# Edits to a minibinder against poly(beta-D-mannuronate) C5 epimerase 6

The target is poly(beta-D-mannuronate) C5 epimerase 6 from the Azotobacter group.

Target sequence, possibly a single domain: ADPGVEGTPVVGSDLDDELHGTLGSEQILGGGGADQLYGYAGNDLLDGGAGRDKLSGGEGADTFRFALREDSHRSPLGTFGDRILDFDPSQDRIDVSALGFSGLGNGYAGSLAVSVSDDGTRTYLKSYEADAQGLSFEVALEGDHAAALSADNIVFAATDAAAAGELGVIGASGQPDDPTV

Starting binder sequence: SSRRERALARLRDLQEEWQRSGDSGRVRLAPGTMEALAERYLETGRARAALKRLADKMDDPDIRRRFEEALRELA

Folding the sequences together gives this model.
Amino acid sequence: ADPGVEGTPVVGSDLDDELHGTLGSEQILGGGGADQLYGYAGNDLLDGGAGRDKLSGGEGADTFRFALREDSHRSPLGTFGDRILDFDPSQDRIDVSALGFSGLGNGYAGSLAVSVSDDGTRTYLKSYEADAQGLSFEVALEGDHAAALSADNIVFAATDAAAAGELGVIGASGQPDDPTV
Amino acid sequence: SSRRERALARLRDLQEEWQRSGDSGRVRLAPGTMEALAERYLETGRARAALKRLADKMDDPDIRRRFEEALRELA
């Protein structure tokens, strides 16, 4: 029988929620607030929504979706980026297709940059360009994923596929934009 | 049904009871989460941390005790 739950997401509120999926494939939507989302197993879609969220896909091929820039960002008031706790670059994907970014690069001109914290324990995927509201996209991944992040595991906007191909993979490109920053 | 099937059904019912109670607070579980995690634990030994995390969120000692009893029946 069709369980009906395949199309019914686990949905939080505007407050700080803790949401748990099953071992099957689910959609988990945090809403507002600082949420904790656990997909466990299966191929899950995790959307933390607004606020600084912690996202765990667990086992399987999971998608971490950022539909609005405010969902995970840096601003003049501080850093409000989500954290992906267990990203598996061989199976998981980060979906930023709604945000207009066309590929990896130096963080400018519609590209996202990849950087690793000084101690190697976190990887940042970020833009250095603020929108009209002063928000710059930024998400943190636990661990060092700089070598593994690529167009194979980040979903960009499709409208500029040819232009995205010209941007190349950051880190290997020798971009001069990170000699000291 | 088997002892295992009955214990899993008790977990499903307990989840619904806990989710309707004030004890769950802002913890939200997809339908069947307790049952699925318990089955994973029986089959593979995995999901122990997830089950413990849920038990730690059950402030009502009767709910927590019934959860742990059902898990022990499955073992």

All structures and binding outcomes here are computed by a model, and none has been measured.

## Mutant 1: p.Val27Lys

The edit p.Val27Lys, in the binder's strand, is predicted to destabilize the complex. Neither the starting design nor the mutant docks in a reliable orientation, so contacts cannot explain the result. The starting design remains the parent, the best design so far, on which each mutant is built.

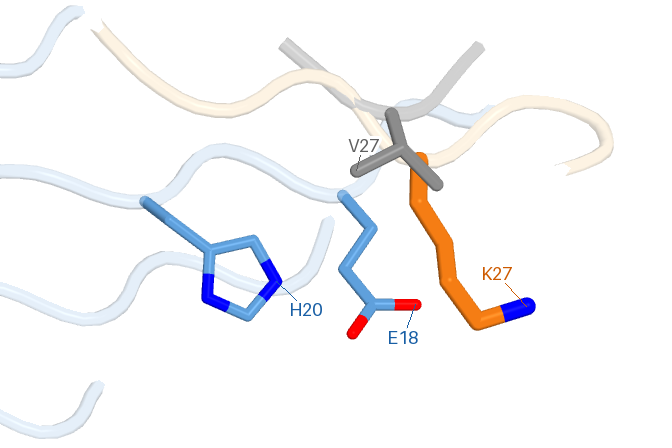
The p.Val27Lys site with target Glu18 and His20, showing the old side chain in gray, the new one in orange and target residues in blue. Only one of the repeated predictions is pictured each time, with dashes for its possible hydrogen bonds; some don't hold up in repeat predictions, and the text doesn't count them.

## Mutant 2: p.Ala30Ser and p.Leu37Tyr

Together, p.Ala30Ser in a loop and p.Leu37Tyr in helix 2 have a negative predicted effect. Both add a hydroxyl group, but with the binding mode still undefined, neither can be tied to a contact. The pair is dropped.

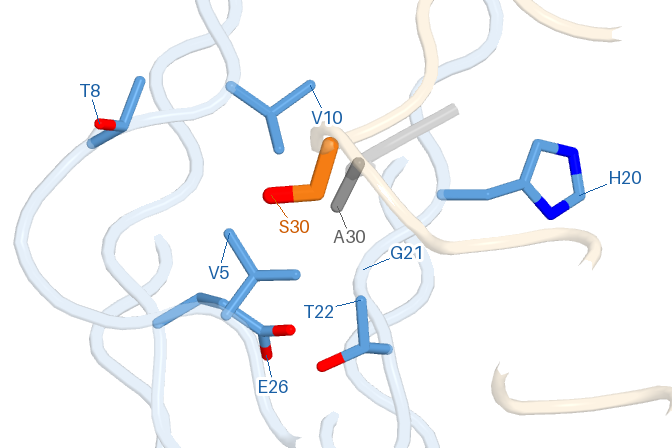
The p.Ala30Ser site with target residues including Val10, His20, Gly21 and Thr22.

## Mutant 3: p.Ala50Pro

The predicted effect of p.Ala50Pro is neutral. Proline usually strains a helix, here helix 3, but a comparison of two uncertainly docked designs says little about tolerance. The parent keeps Ala50.

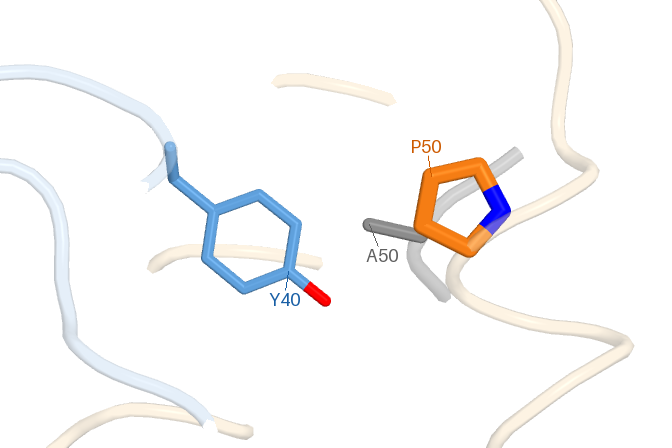
The p.Ala50Pro site with target Tyr40.

## Mutant 4: p.Leu71Ile

With p.Leu71Ile, predicted stability is essentially unchanged. This conservative swap in helix 4 leaves the binder's placement unresolved and is not kept.

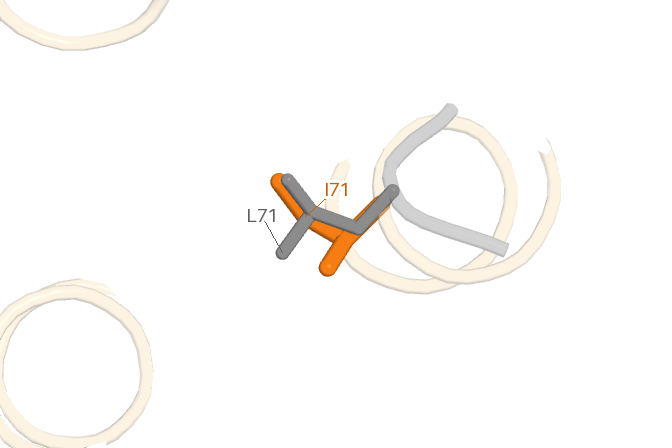
The p.Leu71Ile site, with no target residue close enough to draw.

## Mutant 5: p.Arg28Val

The strand edit p.Arg28Val is predicted to stabilize the complex. A defined interface appears, in which binder Val28 rests against target Val10 and Leu19 and forms backbone-to-backbone hydrogen bonds with target Glu18 and His20. The binder's strand thus pairs with a target strand. Valine favors strand geometry and suits these nonpolar neighbors, which probably explains its advantage over the long, charged arginine. This mutant becomes the parent.

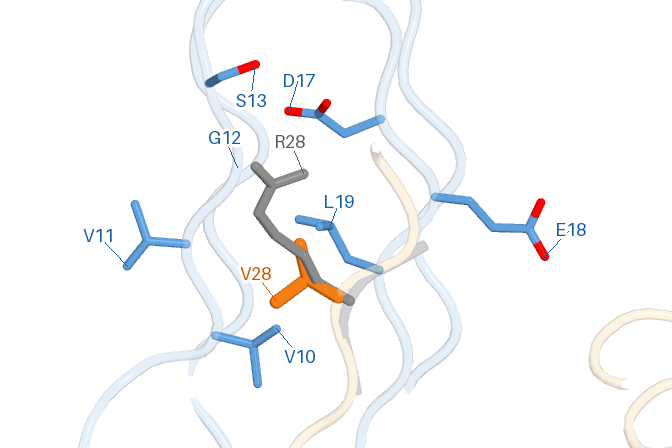
The p.Arg28Val site with target residues including Val10, Glu18 and Leu19.

## Mutant 6: p.Glu68Asp

The edit p.Glu68Asp makes no appreciable difference to predicted stability. It shortens an acidic side chain in helix 4, and neither version makes lasting contact with the target. Glu68 stays.

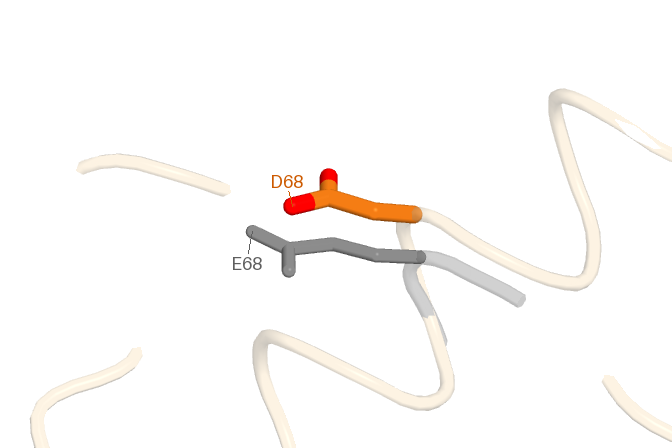
The p.Glu68Asp site, with no target residue close enough to draw.

## Mutant 7: p.Arg40Trp

In helix 2, p.Arg40Trp has a large positive predicted effect. Binder Arg40 lies against target Leu23 and forms a salt bridge with target Glu59, whereas tryptophan covers target Leu23, Tyr40, Ala41 and Glu59. The broad ring apparently buries enough surface to outweigh losing both the salt bridge and binder Ala36's packing against Leu23. Trp40 joins Val28 in the new parent.

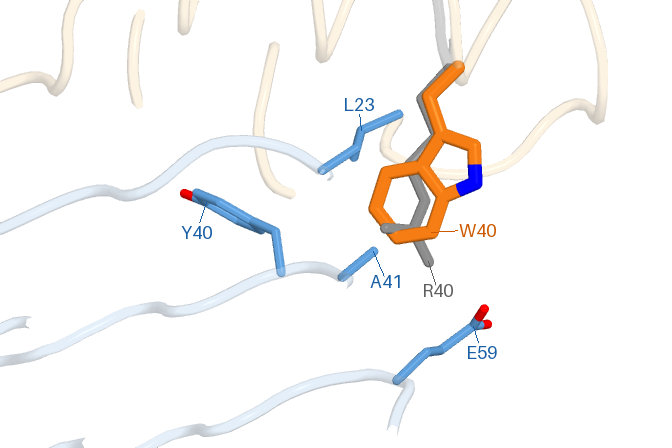
The p.Arg40Trp site with target Leu23, Tyr40, Ala41 and Glu59.

## Mutant 8: p.Leu29Ala

The strand edit p.Leu29Ala is predicted to destabilize the complex. Binder Leu29 packs against target His20, which alanine only grazes, and binder Val28 also loses contact with target Leu19. The larger hydrophobic side chain seems to help seat the strand, and it is retained.

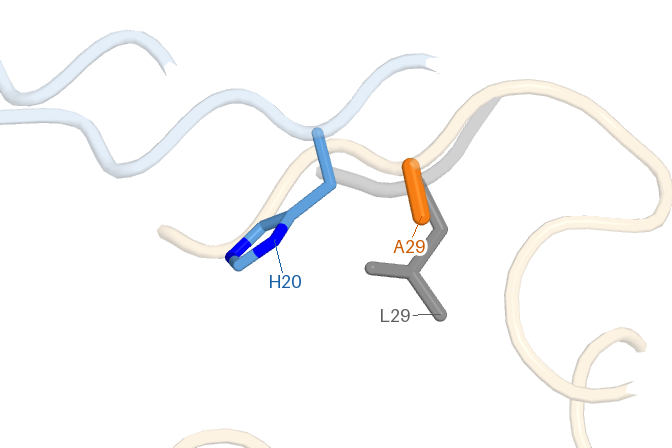
The p.Leu29Ala site with target His20.

## Mutant 9: p.Arg46Tyr

For p.Arg46Tyr, the predicted effect is negative. From a binder loop, Arg46 forms a salt bridge with target Glu59, while the uncharged tyrosine finds no persistent partner. Loss of the charge pair is the likely cost, and the edit is discarded.

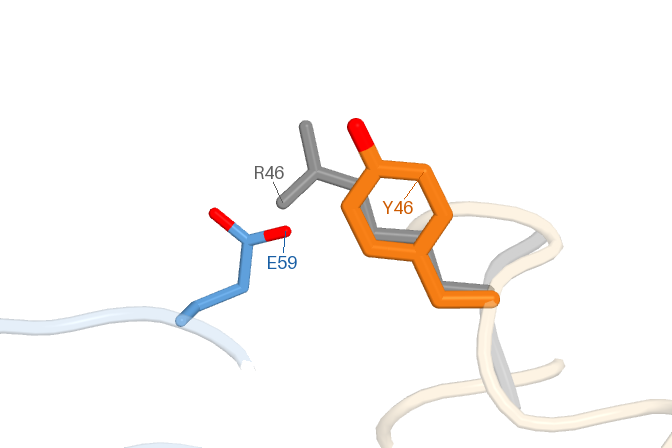
The p.Arg46Tyr site with target Glu59.

## Mutant 10: p.Gly32Leu

Introducing p.Gly32Leu is predicted to destabilize the complex. Both residues merely brush target Thr22, so the contacts do not explain the result. The loop leading into helix 2 may need glycine's conformational freedom. The parent is unchanged.

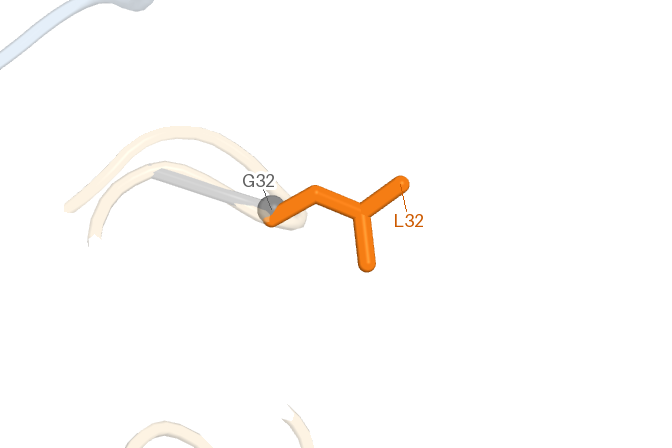
The p.Gly32Leu site, with no target residue close enough to draw.

## Mutant 11: p.Thr33Asn and p.Leu37Pro

Combining p.Thr33Asn and p.Leu37Pro in helix 2 has a strongly negative predicted effect. In the parent, Thr33 hydrogen-bonds to the backbone of target Gly21, and Leu37 sits against target Tyr40. The mutant can no longer be placed reliably on the target. Asparagine may miss the hydrogen bond and proline may distort the helix, but their contributions cannot be separated. Neither is kept.

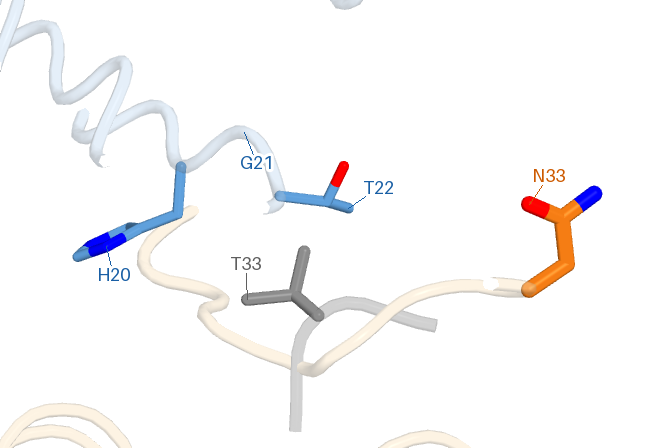
The p.Thr33Asn site, overlaid on the parent's pose, with target His20, Gly21 and Thr22.

## Mutant 12: p.Ala36Leu

The edit p.Ala36Leu is predicted to destabilize the complex greatly. Binder Ala36, in helix 2, only skims target Thr22 and Leu23, while leucine packs against both. More contact evidently does not help here, perhaps because the extra bulk keeps the helix from settling against the target loop. Ala36 stays.

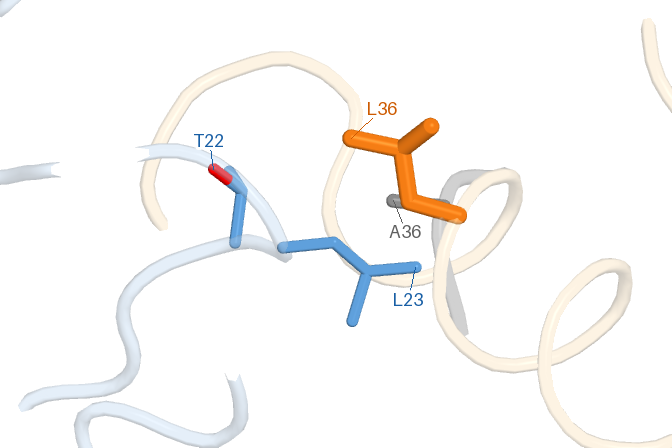
The p.Ala36Leu site with target Thr22 and Leu23.

## Mutant 13: p.Val27His

A large negative effect is predicted for p.Val27His. Like valine, histidine packs against target Glu18, and it adds a hydrogen bond to that residue. However, binder Lys57 loses its salt bridge with Glu18. The new bond may displace a more useful interaction, and histidine also favors strands less than valine does. The edit is rejected.

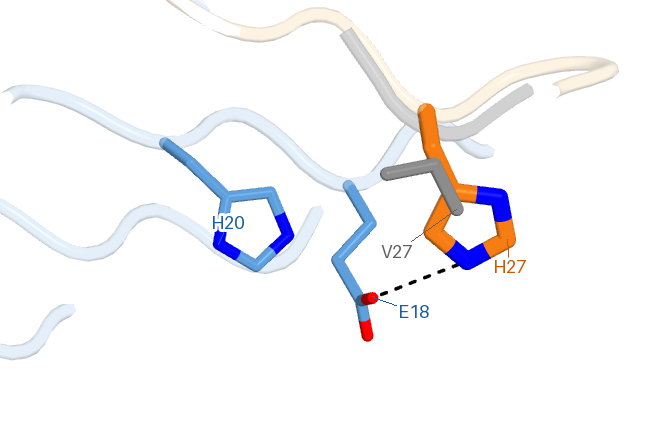
The p.Val27His site with target Glu18 and His20.

## Mutant 14: p.Trp40Ile and p.Ala50Tyr

The pair p.Trp40Ile and p.Ala50Tyr is predicted to destabilize the complex severely. In the parent, Trp40 and Ala50 both touch target Tyr40, with Trp40 also covering target Leu23, Ala41 and Glu59. The mutant has no dependable docked position. Isoleucine may cover too little of this patch, or the new tyrosine may crowd it, and both are dropped.

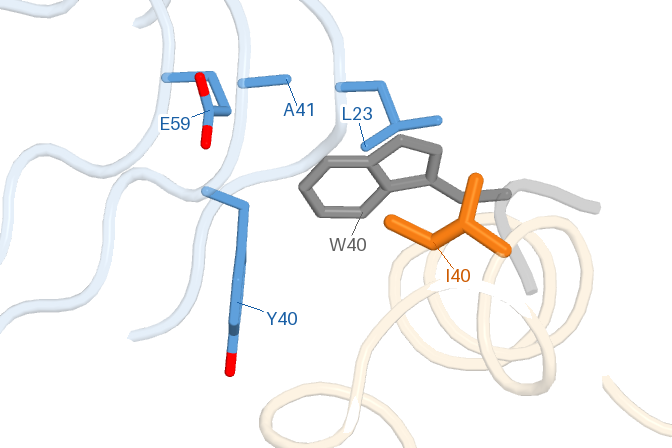
The p.Trp40Ile site with target Leu23, Tyr40, Ala41 and Glu59.

## Mutant 15: p.Val27Lys and p.Arg53Asn

When p.Val27Lys accompanies p.Arg53Asn, the predicted effect is strongly negative. Lysine packs against target Glu18 as valine does, but gains no salt bridge. In helix 3, binder Arg53 rests on target Tyr38, whereas the shorter asparagine keeps no stable contact. Either edit could contribute, since p.Val27Lys alone is unfavorable in the starting design but is untested in this parent. Neither is carried forward.

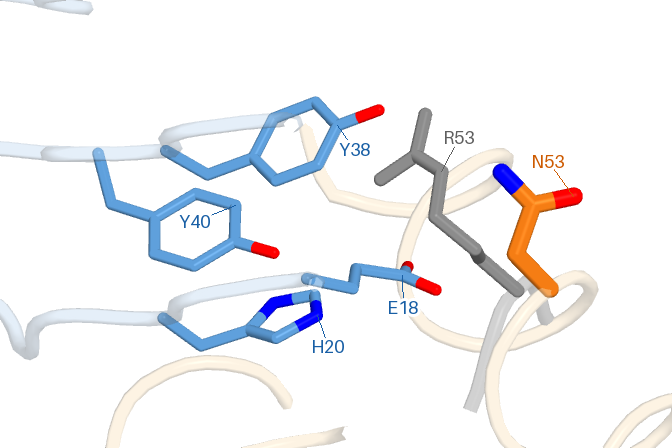
The p.Arg53Asn site with target Glu18, His20, Tyr38 and Tyr40.

## Mutant 16: p.Thr33Ile

On its own, p.Thr33Ile is predicted to destabilize the complex greatly. Isoleucine retains threonine's branching but lacks the hydroxyl that bonds to the backbone of target Gly21, and the binding mode becomes uncertain. This suggests that a precisely placed hydroxyl anchors the start of helix 2, which is also compatible with mutant 11. Thr33 is retained.

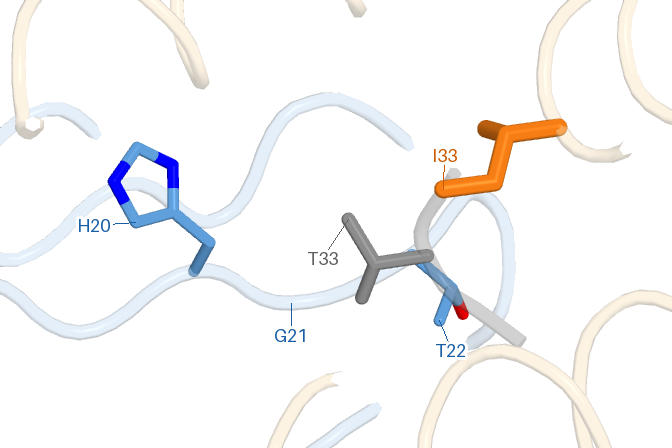
The p.Thr33Ile site, overlaid on the parent's pose, with target His20, Gly21 and Thr22.

## Mutant 17: p.Gln15Asn and p.Arg46Lys

Jointly, p.Gln15Asn and p.Arg46Lys are predicted to stabilize the complex. Binder position 15, in helix 1, has no lasting target contact before or after. Lys46 preserves the salt bridge with target Glu59 and also packs against that residue. Elsewhere, binder Arg53 gains a salt bridge with target Glu18 and a hydrogen bond to target Gln36. These contacts may account for the gain, although neither edit can be credited alone. Both enter the new parent.

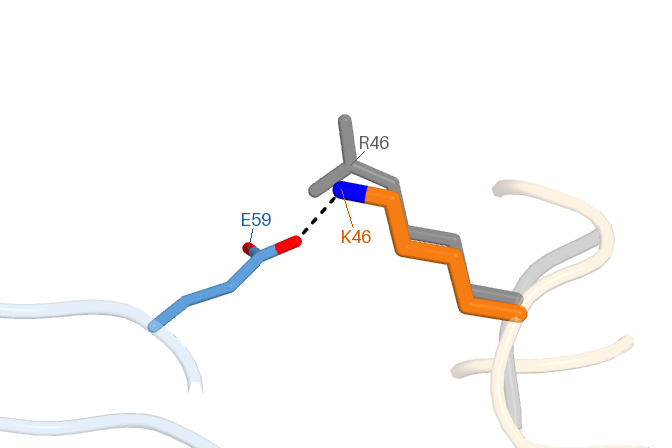
The p.Arg46Lys site with target Glu59.

## Mutant 18: p.Val28Ala

The predicted effect of p.Val28Ala is negative. Alanine keeps the backbone hydrogen bonds with target Glu18 and His20 but loses valine's packing against target Val10. Taken with mutant 5, this suggests that the position needs a nonpolar, strand-favoring side chain large enough to reach Val10. The parent keeps Val28.

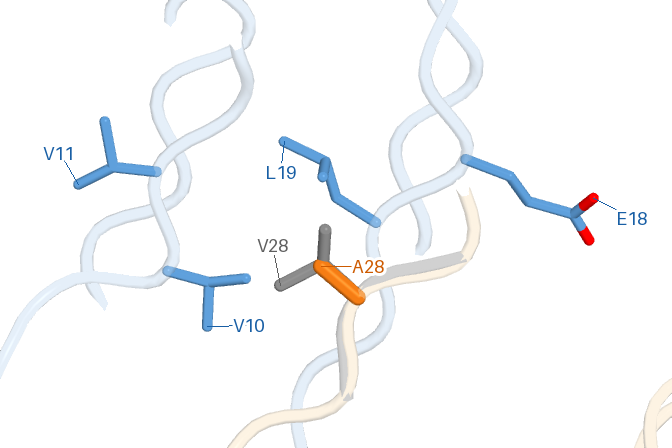
The p.Val28Ala site with target Val10, Val11, Glu18 and Leu19.

## The final design and what the target favors

The best design is mutant 17, which carries p.Gln15Asn, p.Arg28Val, p.Arg40Trp and p.Arg46Lys. Its interface is confidently modelled, and its predicted binding is far better than that of the starting design.

Final binder sequence: SSRRERALARLRDLNEEWQRSGDSGRVVLAPGTMEALAEWYLETGKARAALKRLADKMDDPDIRRRFEEALRELA

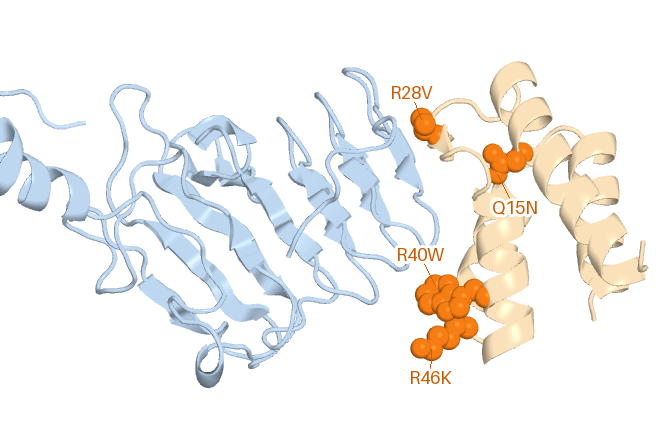
The final complex, with the target in pale blue, the binder in pale orange and side chains that differ from the start as orange spheres.

The predictions favor a binder that pairs with the target's strand at Glu18 and His20, here through the backbones of binder Arg26, Val28 and Ala30. Hydrophobic side chains suit the binder's strand: Val27 against target Glu18, Val28 against Val10 and Leu29 against His20. Just beyond it, they favor glycine at binder position 32 and threonine at 33, which hydrogen-bonds to the backbone of target His20 and Gly21.

On the target patch formed by Leu23, Tyr40, Ala41 and Glu59, the models prefer a broad aromatic side chain at binder position 40. Binder Leu37 and Ala50 also pack against target Tyr40, while binder position 36 is best kept small beside target Thr22. Positive charges complete the modelled interface, with binder Lys46 pairing with target Glu59, and binder Arg53 and Lys57 with target Glu18. Arg53 also hydrogen-bonds to target Gln36 and Tyr38.

The predictions argue against lysine or histidine at binder position 27, arginine at 28, alanine at 28 or 29, leucine at 32 or 36, and removal of the hydroxyl at 33 or the positive charge at 46. An added contact is not enough in these models, which appear to favor side chains that fit the available space and leave neighboring interactions intact.